A nanobody against a HIT domain-containing protein

The starting design is a 119-residue nanobody that meets its target, a HIT domain-containing protein from Eutetramitia, through all three of its binding loops, CDR1, CDR2 and CDR3. Every structure and binding outcome described here is a computed prediction, with no affinity measurement behind it. Residues are numbered sequentially along each chain, not by an antibody numbering scheme.

Target sequence: MSEHHQHGNKPGVSADHLAVNPSDTLFAKFARGELACAKVYEDDDVLCFKDINPQAPVHFLIIPKQVQLGNVHSATENDIQALGKLLYVAGLVAKQENLLDGYRLVINSGIHGQQSINYLHIHMIAGRHMKWPPG

Starting nanobody sequence: QVQLVESGGGLVQAGGSLRLSCGASGTISDILMMGWYRQASGKQRELVASIAYEGFIKYADSVKGRFTISRDNAKNTVYLQMNSLKPEDTAVYYCKALEAVKKGQEPYWGQGTQVTVSS

Computed backbone of the complex, before any changes:
Amino acid sequence: MSEHHQHGNKPGVSADHLAVNPSDTLFAKFARGELACAKVYEDDDVLCFKDINPQAPVHFLIIPKQVQLGNVHSATENDIQALGKLLYVAGLVAKQENLLDGYRLVINSGIHGQQSINYLHIHMIAGRHMKWPPG
Amino acid sequence: QVQLVESGGGLVQAGGSLRLSCGASGTISDILMMGWYRQASGKQRELVASIAYEGFIKYADSVKGRFTISRDNAKNTVYLQMNSLKPEDTAVYYCKALEAVKKGQEPYWGQGTQVTVSS
């Protein structure tokens, strides 16, 4: 399914993973229940699960289940509720996990954002002080 | 049955470098992570470095700054560049891949490659 692209990203980042159709990604398979993941929260619209390689004491991924968007800018007006539900669930998970000292939500987009999979996901990172500036 | 095959081990003097490679002999379809573990004689196997399919990398504290993990997604191959080697790095190095499956995760382990660092 992967195809090479002409982006030419030599220093450690390949654009090939961003050419995969969102519905064929590992995250889409998690969303459809085809593959298991370490679930933190799930309802009909949103799935939250633990990152396999956490970058902080808390590192969750929050994904939509009813729409298969690659990124935020591919959304249409019909996707507004789905996008809003992601942020709403982030708040629910923060309360559920008692993240009183705070957290950071990150959406990586494109090569410069270091997006690694072509399925819209929010990173929730917590349990330590976050550095500033971002990046 | 899928088999992971390591290469690149050997004998090296302290301060030297080695590069390990690991590839699959078949198809592992939904890889969550690939990585390297090591086991010194009489010790438990420990994580050295891993790379998740989303690109996040984890290193053991003892190797940070000296070892670099990388992955060739097109070949499902993972590499470990080991620089500034110390006698304490002497161990059998094992490749691991973790596959997502319907009811959980399926680990695959290589047979290991010996790395020996002489003083």

In CDR1, D30 lies against target L26 and L35 and forms a salt bridge with target K29. In CDR2, Y53 rests on the hydrophobic target residues L26, F27 and I117, while S50, A52 and F56 gather around target N53. Nanobody E54 hydrogen-bonds through its backbone to target S116, but sits near the like charge of target D51. In CDR3, A100 touches target L35, and V101 pairs backbone to backbone with target A36. Each round makes one or two swaps in the parent sequence, the best design so far, and is judged against it.

Round 1 combines D30->L in CDR1 with G55->L in CDR2, and predicted affinity falls sharply. The model cannot place the variant with confidence, so its new contacts are unknown. Leucine at 30 cannot keep the salt bridge to target K29. At 55, where glycine only grazes target S116, it adds bulk and restricts the backbone. Either swap could be responsible.

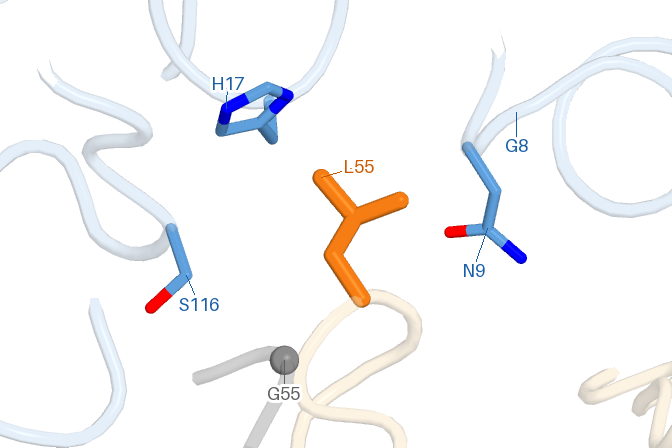
G55->L near target G8, N9, H17 and S116, with the old side chain in gray, the new one in orange and target residues in blue. These views use one predicted model apiece and draw its polar contacts as dashes; the text goes by what most predictions agree on, which may be fewer bonds.

Round 2 pairs F56->P in CDR2 with K102->W in CDR3. Predicted binding is greatly reduced, again without a reliable pose. F56 lies against target D51, Q55, H59 and H123 and makes a backbone hydrogen bond to target N53. Proline lacks an amide hydrogen and may distort this stretch, while tryptophan puts a large ring where K102 only brushes target E34, L35 and A36.

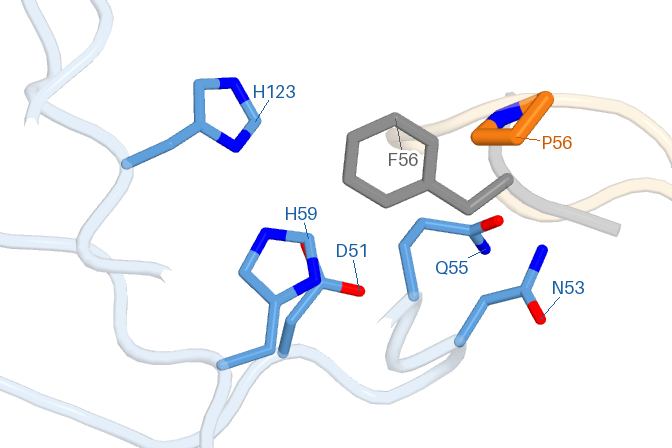
F56->P beside target D51, N53, Q55, H59 and H123.

In round 3, the single CDR2 swap S50->W brings a large decrease in predicted affinity. The small serine hydrogen-bonds to target N53 in the parent. The variant has no dependable pose, but a reasonable inference is that tryptophan is too bulky for this spot.

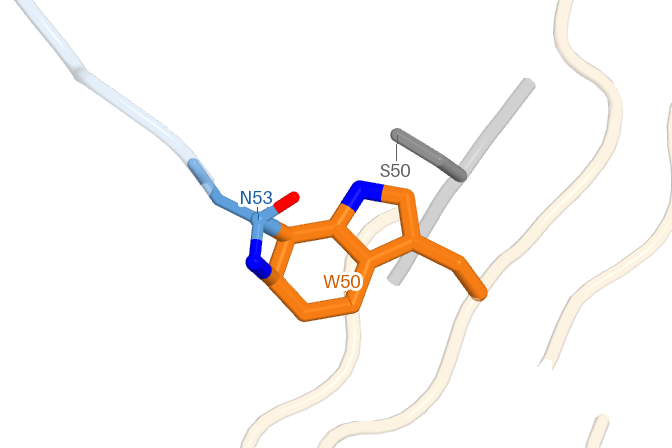
S50->W next to target N53.

Round 4 changes two CDR1 neighbors, D30->F and I31->N, and predicted affinity drops steeply. No trustworthy arrangement of the complex emerges. Phenylalanine gives up the salt bridge to target K29, though it could in principle suit the nearby leucines. I31 hardly reaches target L26, so making it polar might matter more to the shape of the loop. The two effects cannot be separated.

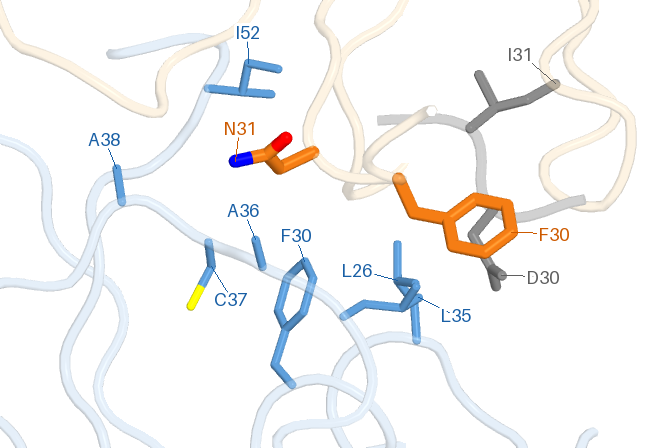
D30->F and I31->N with target L26, F30, L35, A36, C37, A38 and I52.

With D30->Q and the CDR3 swap A100->V in round 5, predicted binding is much reduced, and the pose is again uncertain. In the parent, both positions touch target L35. Glutamine removes the charge that pairs with target K29, and branched valine may crowd a place where alanine fits, but neither explanation is tested alone.

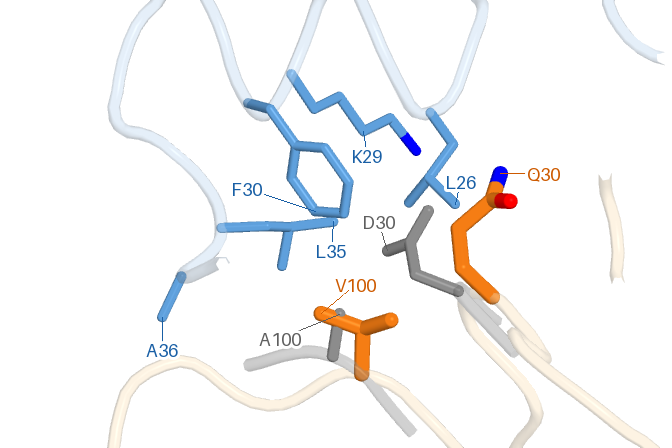
D30->Q and A100->V near target L26, K29, F30, L35 and A36.

Round 6 introduces F56->I in CDR2 and V101->T in CDR3, and predicted affinity rises. I56 keeps the backbone hydrogen bond to target N53 and lies against target N53 and Q55, giving up the ring's contacts with D51, H59 and H123. T101 keeps the backbone pairing with target A36. Elsewhere, nanobody L32 and A100 now reach target F30, and nanobody M33 meets target I52. The smaller residue at 56 may let the loops settle onto this hydrophobic surface, although the credit belongs to the pair. Both swaps enter the parent sequence.

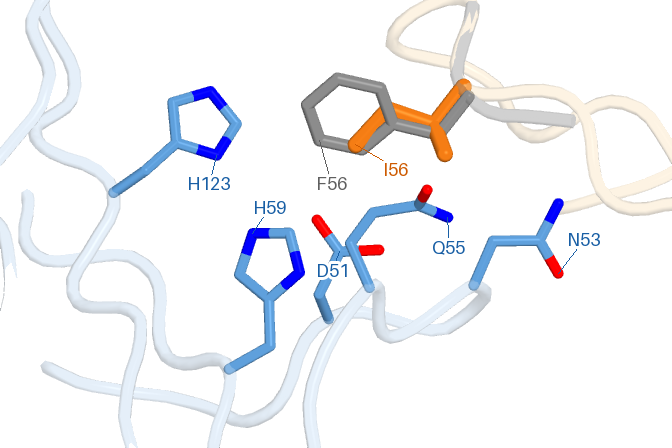
F56->I beside target D51, N53, Q55, H59 and H123.

Round 7 tests G104->K in CDR3, and predicted affinity decreases. Lysine makes no more contact with target A36 than glycine does, but the pose shifts. Nanobody K58 and Q105 gain hydrogen bonds to the target backbone, and I56 reaches target S116. In exchange, nanobody D30 leaves target L26, A52 leaves target N53, and Y53 loses a hydrogen bond to the backbone of target L26. Glycine may allow a loop shape that lysine disfavors. The parent is retained.

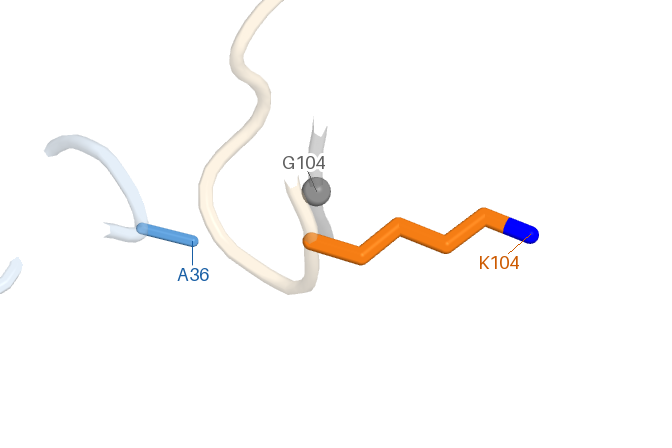
G104->K near target A36.

Round 8 makes two CDR2 swaps, S50->D and E54->K, and predicted affinity falls. K54 turns the like-charge approach to target D51 into a salt bridge, but lacks the glutamate's contacts with target F27 and I117 and its backbone bond to S116. D50 loses the serine's bond to target N53 and finds no steady partner. As the pose moves, nanobody L32, A52 and Y53 also lose contacts. One attractive charge pair apparently does not offset the other changes.

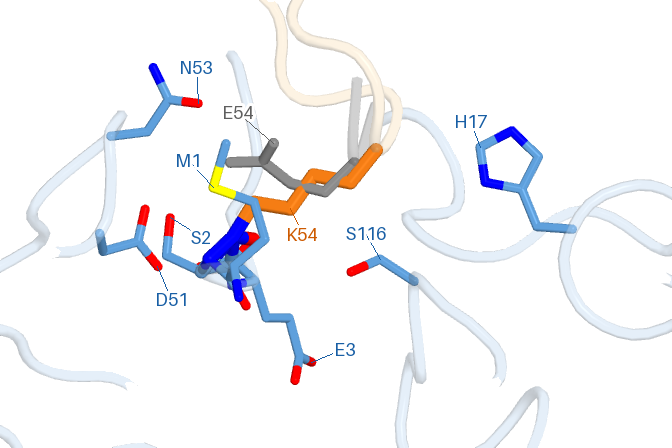
E54->K with target M1, S2, E3, H17, D51, N53 and S116, the old nanobody being laid onto the new pose.

After I51->R in CDR2, the swap of round 9, predicted binding is essentially unchanged. Both side chains only skim target N53, which probably explains why so different a residue is tolerated. Nanobody M33 loses its contact with target I52 at no evident cost. The swap is not kept.

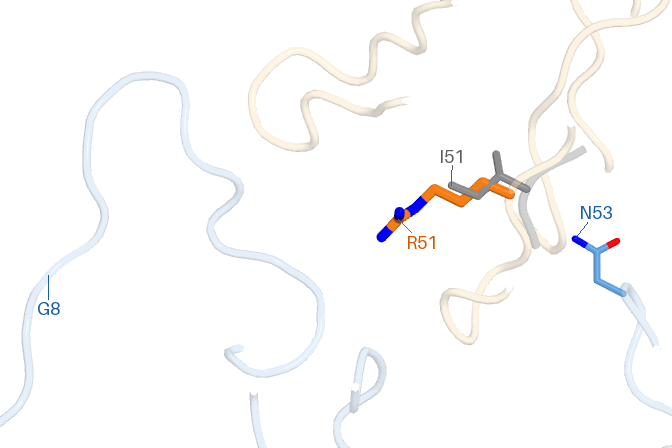
I51->R near target G8 and N53.

Round 10 joins Q105->E and E106->V in CDR3, and predicted affinity stays about level. Position 105 remains at the fringe of target I52, and position 106 has no steady partner before or after. Nanobody N73 gains a hydrogen-bonded contact with target D16, without clear benefit. The parent still dates from round 6.

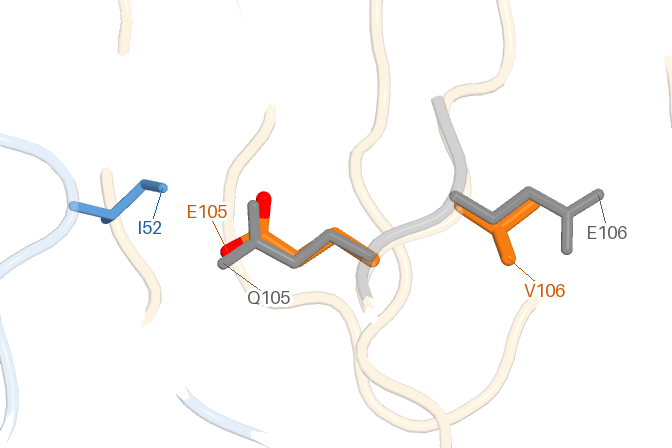
Q105->E and E106->V with target I52.

Round 11 makes the single swap D30->Y, and predicted affinity increases. Tyrosine gives up the salt bridge to target K29 and lies against target L26 and L35, plausibly covering them better than a short, charged aspartate can. The pose shifts: nanobody Y53 reaches target I52, E54 rests on target S116, and Q105 bonds to the backbone of target A36. The contacts of nanobody L32 with target F30 and M33 with target I52 disappear, as does the bond from S50 to target N53. Neither that bond nor the salt bridge is therefore indispensable. Y30 is carried forward.

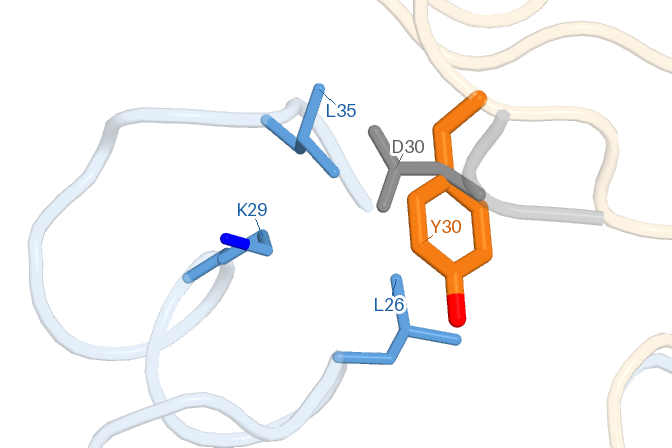
D30->Y beside target L26, K29 and L35.

In round 12, E54->D in CDR2 comes with P107->T in CDR3, and predicted binding is improved. Where glutamate simply rests on target S116, the shorter aspartate also hydrogen-bonds to it, and its backbone bonds to target H17. Position 107 has no steady target contact in either form. The pose adjusts, and nanobody A100 leaves target L35. The new bonds are a possible explanation, but removing a proline could also reshape CDR3. Both swaps join the parent sequence.

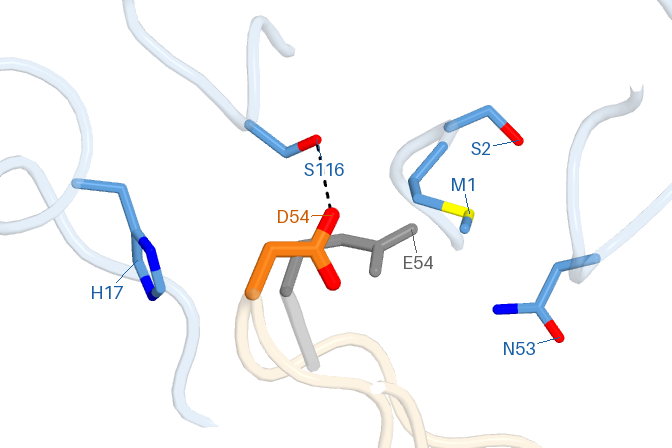
E54->D with target M1, S2, H17, N53 and S116.

Round 13 tries Y30->S, and predicted affinity falls a long way. Serine scarcely reaches target L26 and L35. The pose shifts, costing nanobody D54 its hydrogen bond to target S116 and Q105 its contact with target C37. Since serine also carries a hydroxyl, the result suggests that the ring and reach of tyrosine are what count.

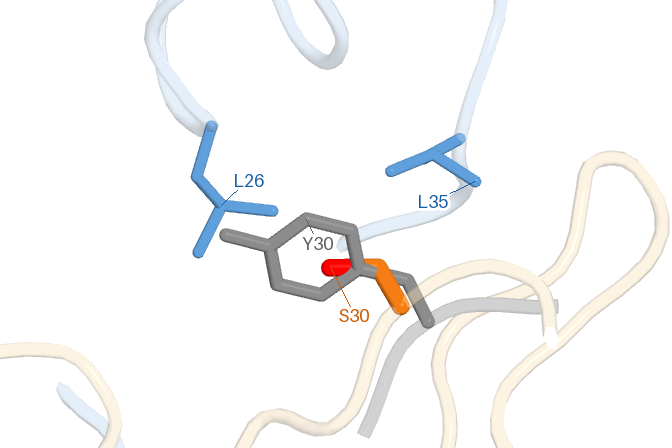
Y30->S beside target L26 and L35.

Round 14 combines Y30->L with L32->V in CDR1, giving a large decrease in predicted affinity. L30 touches target L35 but no longer L26, while V32 keeps the contacts with target L26 and I52. The pose moves, and nanobody I56 reaches target S116. Two smaller side chains probably cover the hydrophobic patch less fully, though their shares of the loss are unknown.

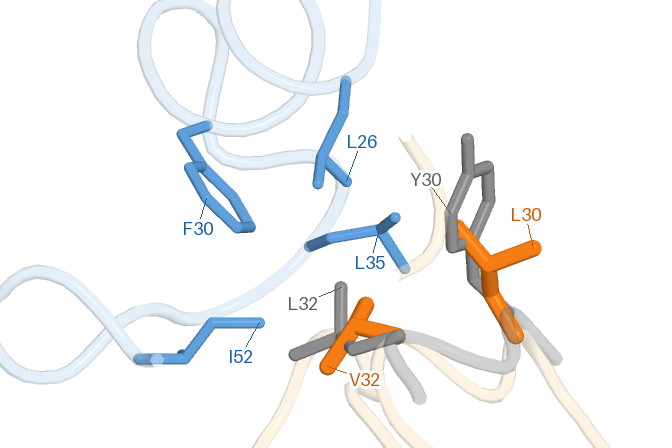
Y30->L and L32->V with target L26, F30, L35 and I52.

With Y53->L in round 15, predicted binding is strongly reduced. Tyrosine spans target L26, F27 and I117, whereas leucine holds only L26. Nanobody Y30 gains a contact with target K29, and A100 regains target L35. Lost coverage of F27 and I117 is a tempting explanation, though one substitution cannot establish it. Y53 stays in the parent.

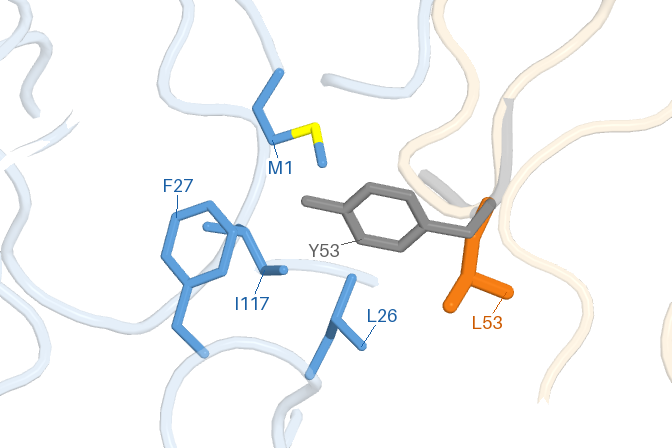
Y53->L near target M1, L26, F27 and I117.

Round 16 tests D54->T, and predicted affinity holds roughly steady. Threonine still rests on target S116 but lacks the hydrogen bonds to S116 and H17, and nanobody Q105 loses its contact with target C37. Those bonds and the negative charge thus seem dispensable, which cautions against crediting them with the gain in round 12. The parent keeps D54.

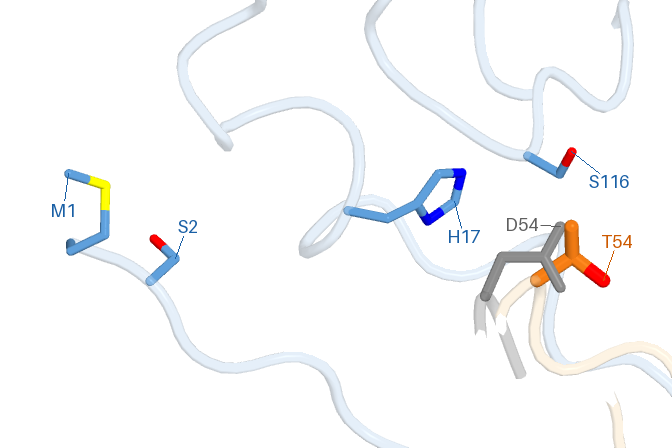
D54->T with target M1, S2, H17 and S116.

Round 17 makes the swap Y53->E, and predicted binding is about the same. Glutamate only grazes target H17 and L26, while nanobody Y30 gains target K29, I56 gains target S116, and A100 gains target L35. It gives up even more hydrophobic contact than leucine does, so lost coverage alone cannot account for round 15. The contacts do not explain the difference, and the parent is retained.

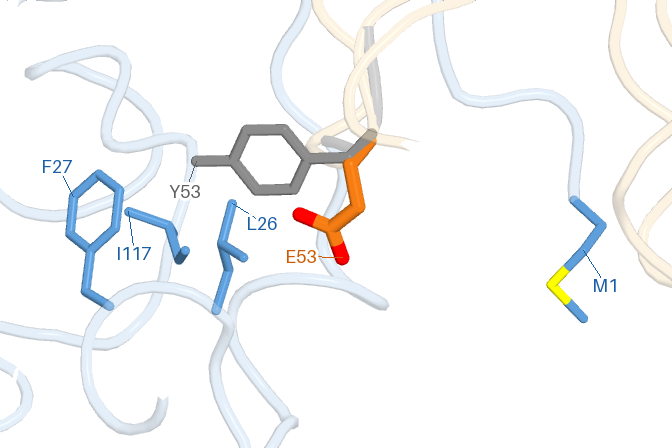
Y53->E near target M1, L26, F27 and I117.

The best design overall comes from round 12 and carries D30->Y, E54->D, F56->I, V101->T and P107->T. Its predicted affinity is far above that of the starting design, and its interface is modelled with confidence.

Final nanobody sequence: QVQLVESGGGLVQAGGSLRLSCGASGTISYILMMGWYRQASGKQRELVASIAYDGIIKYADSVKGRFTISRDNAKNTVYLQMNSLKPEDTAVYYCKALEATKKGQETYWGQGTQVTVSS

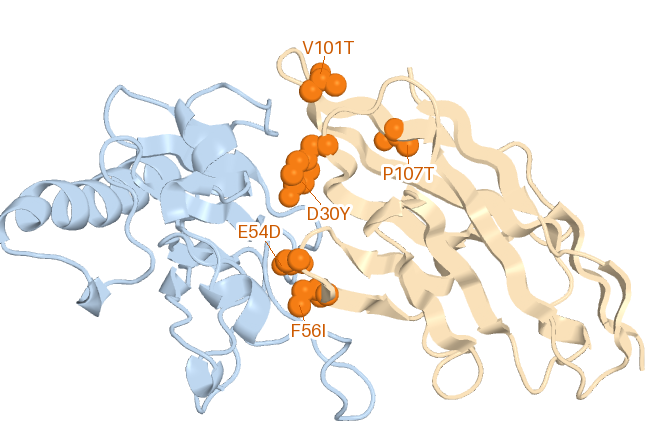
The final complex, with the target in pale blue, the nanobody in pale orange and side chains that differ from the start as orange spheres.

The predictions favor a binder that covers the hydrophobic surface formed by the target's helical L26 and F27 and its loop residues L35, I52 and I117. Nanobody Y30, L32 and Y53 do this, with L98 also on target I52. The clearest preference is for tyrosine at 30, which outperforms aspartate and serine. Leucine at 32 and tyrosine at 53 are sensible to keep, although glutamate is tolerated at 53. Position 54 accepts a short polar residue, aspartate or threonine, against target S116, and isoleucine at 56 is favored together with threonine at 101.

Around this core, nanobody T101 and Q105 hydrogen-bond to the backbone of target A36, and K102 rests on target E34. Nanobody I57, K58 and framework K64 touch target P11, N53 and H7, respectively. The predictions argue against serine at 30, tryptophan at 50, leucine at 53 and lysine in place of glycine at 104. They also give little reason to pursue a salt bridge or an extra hydrogen bond at the expense of the surrounding fit.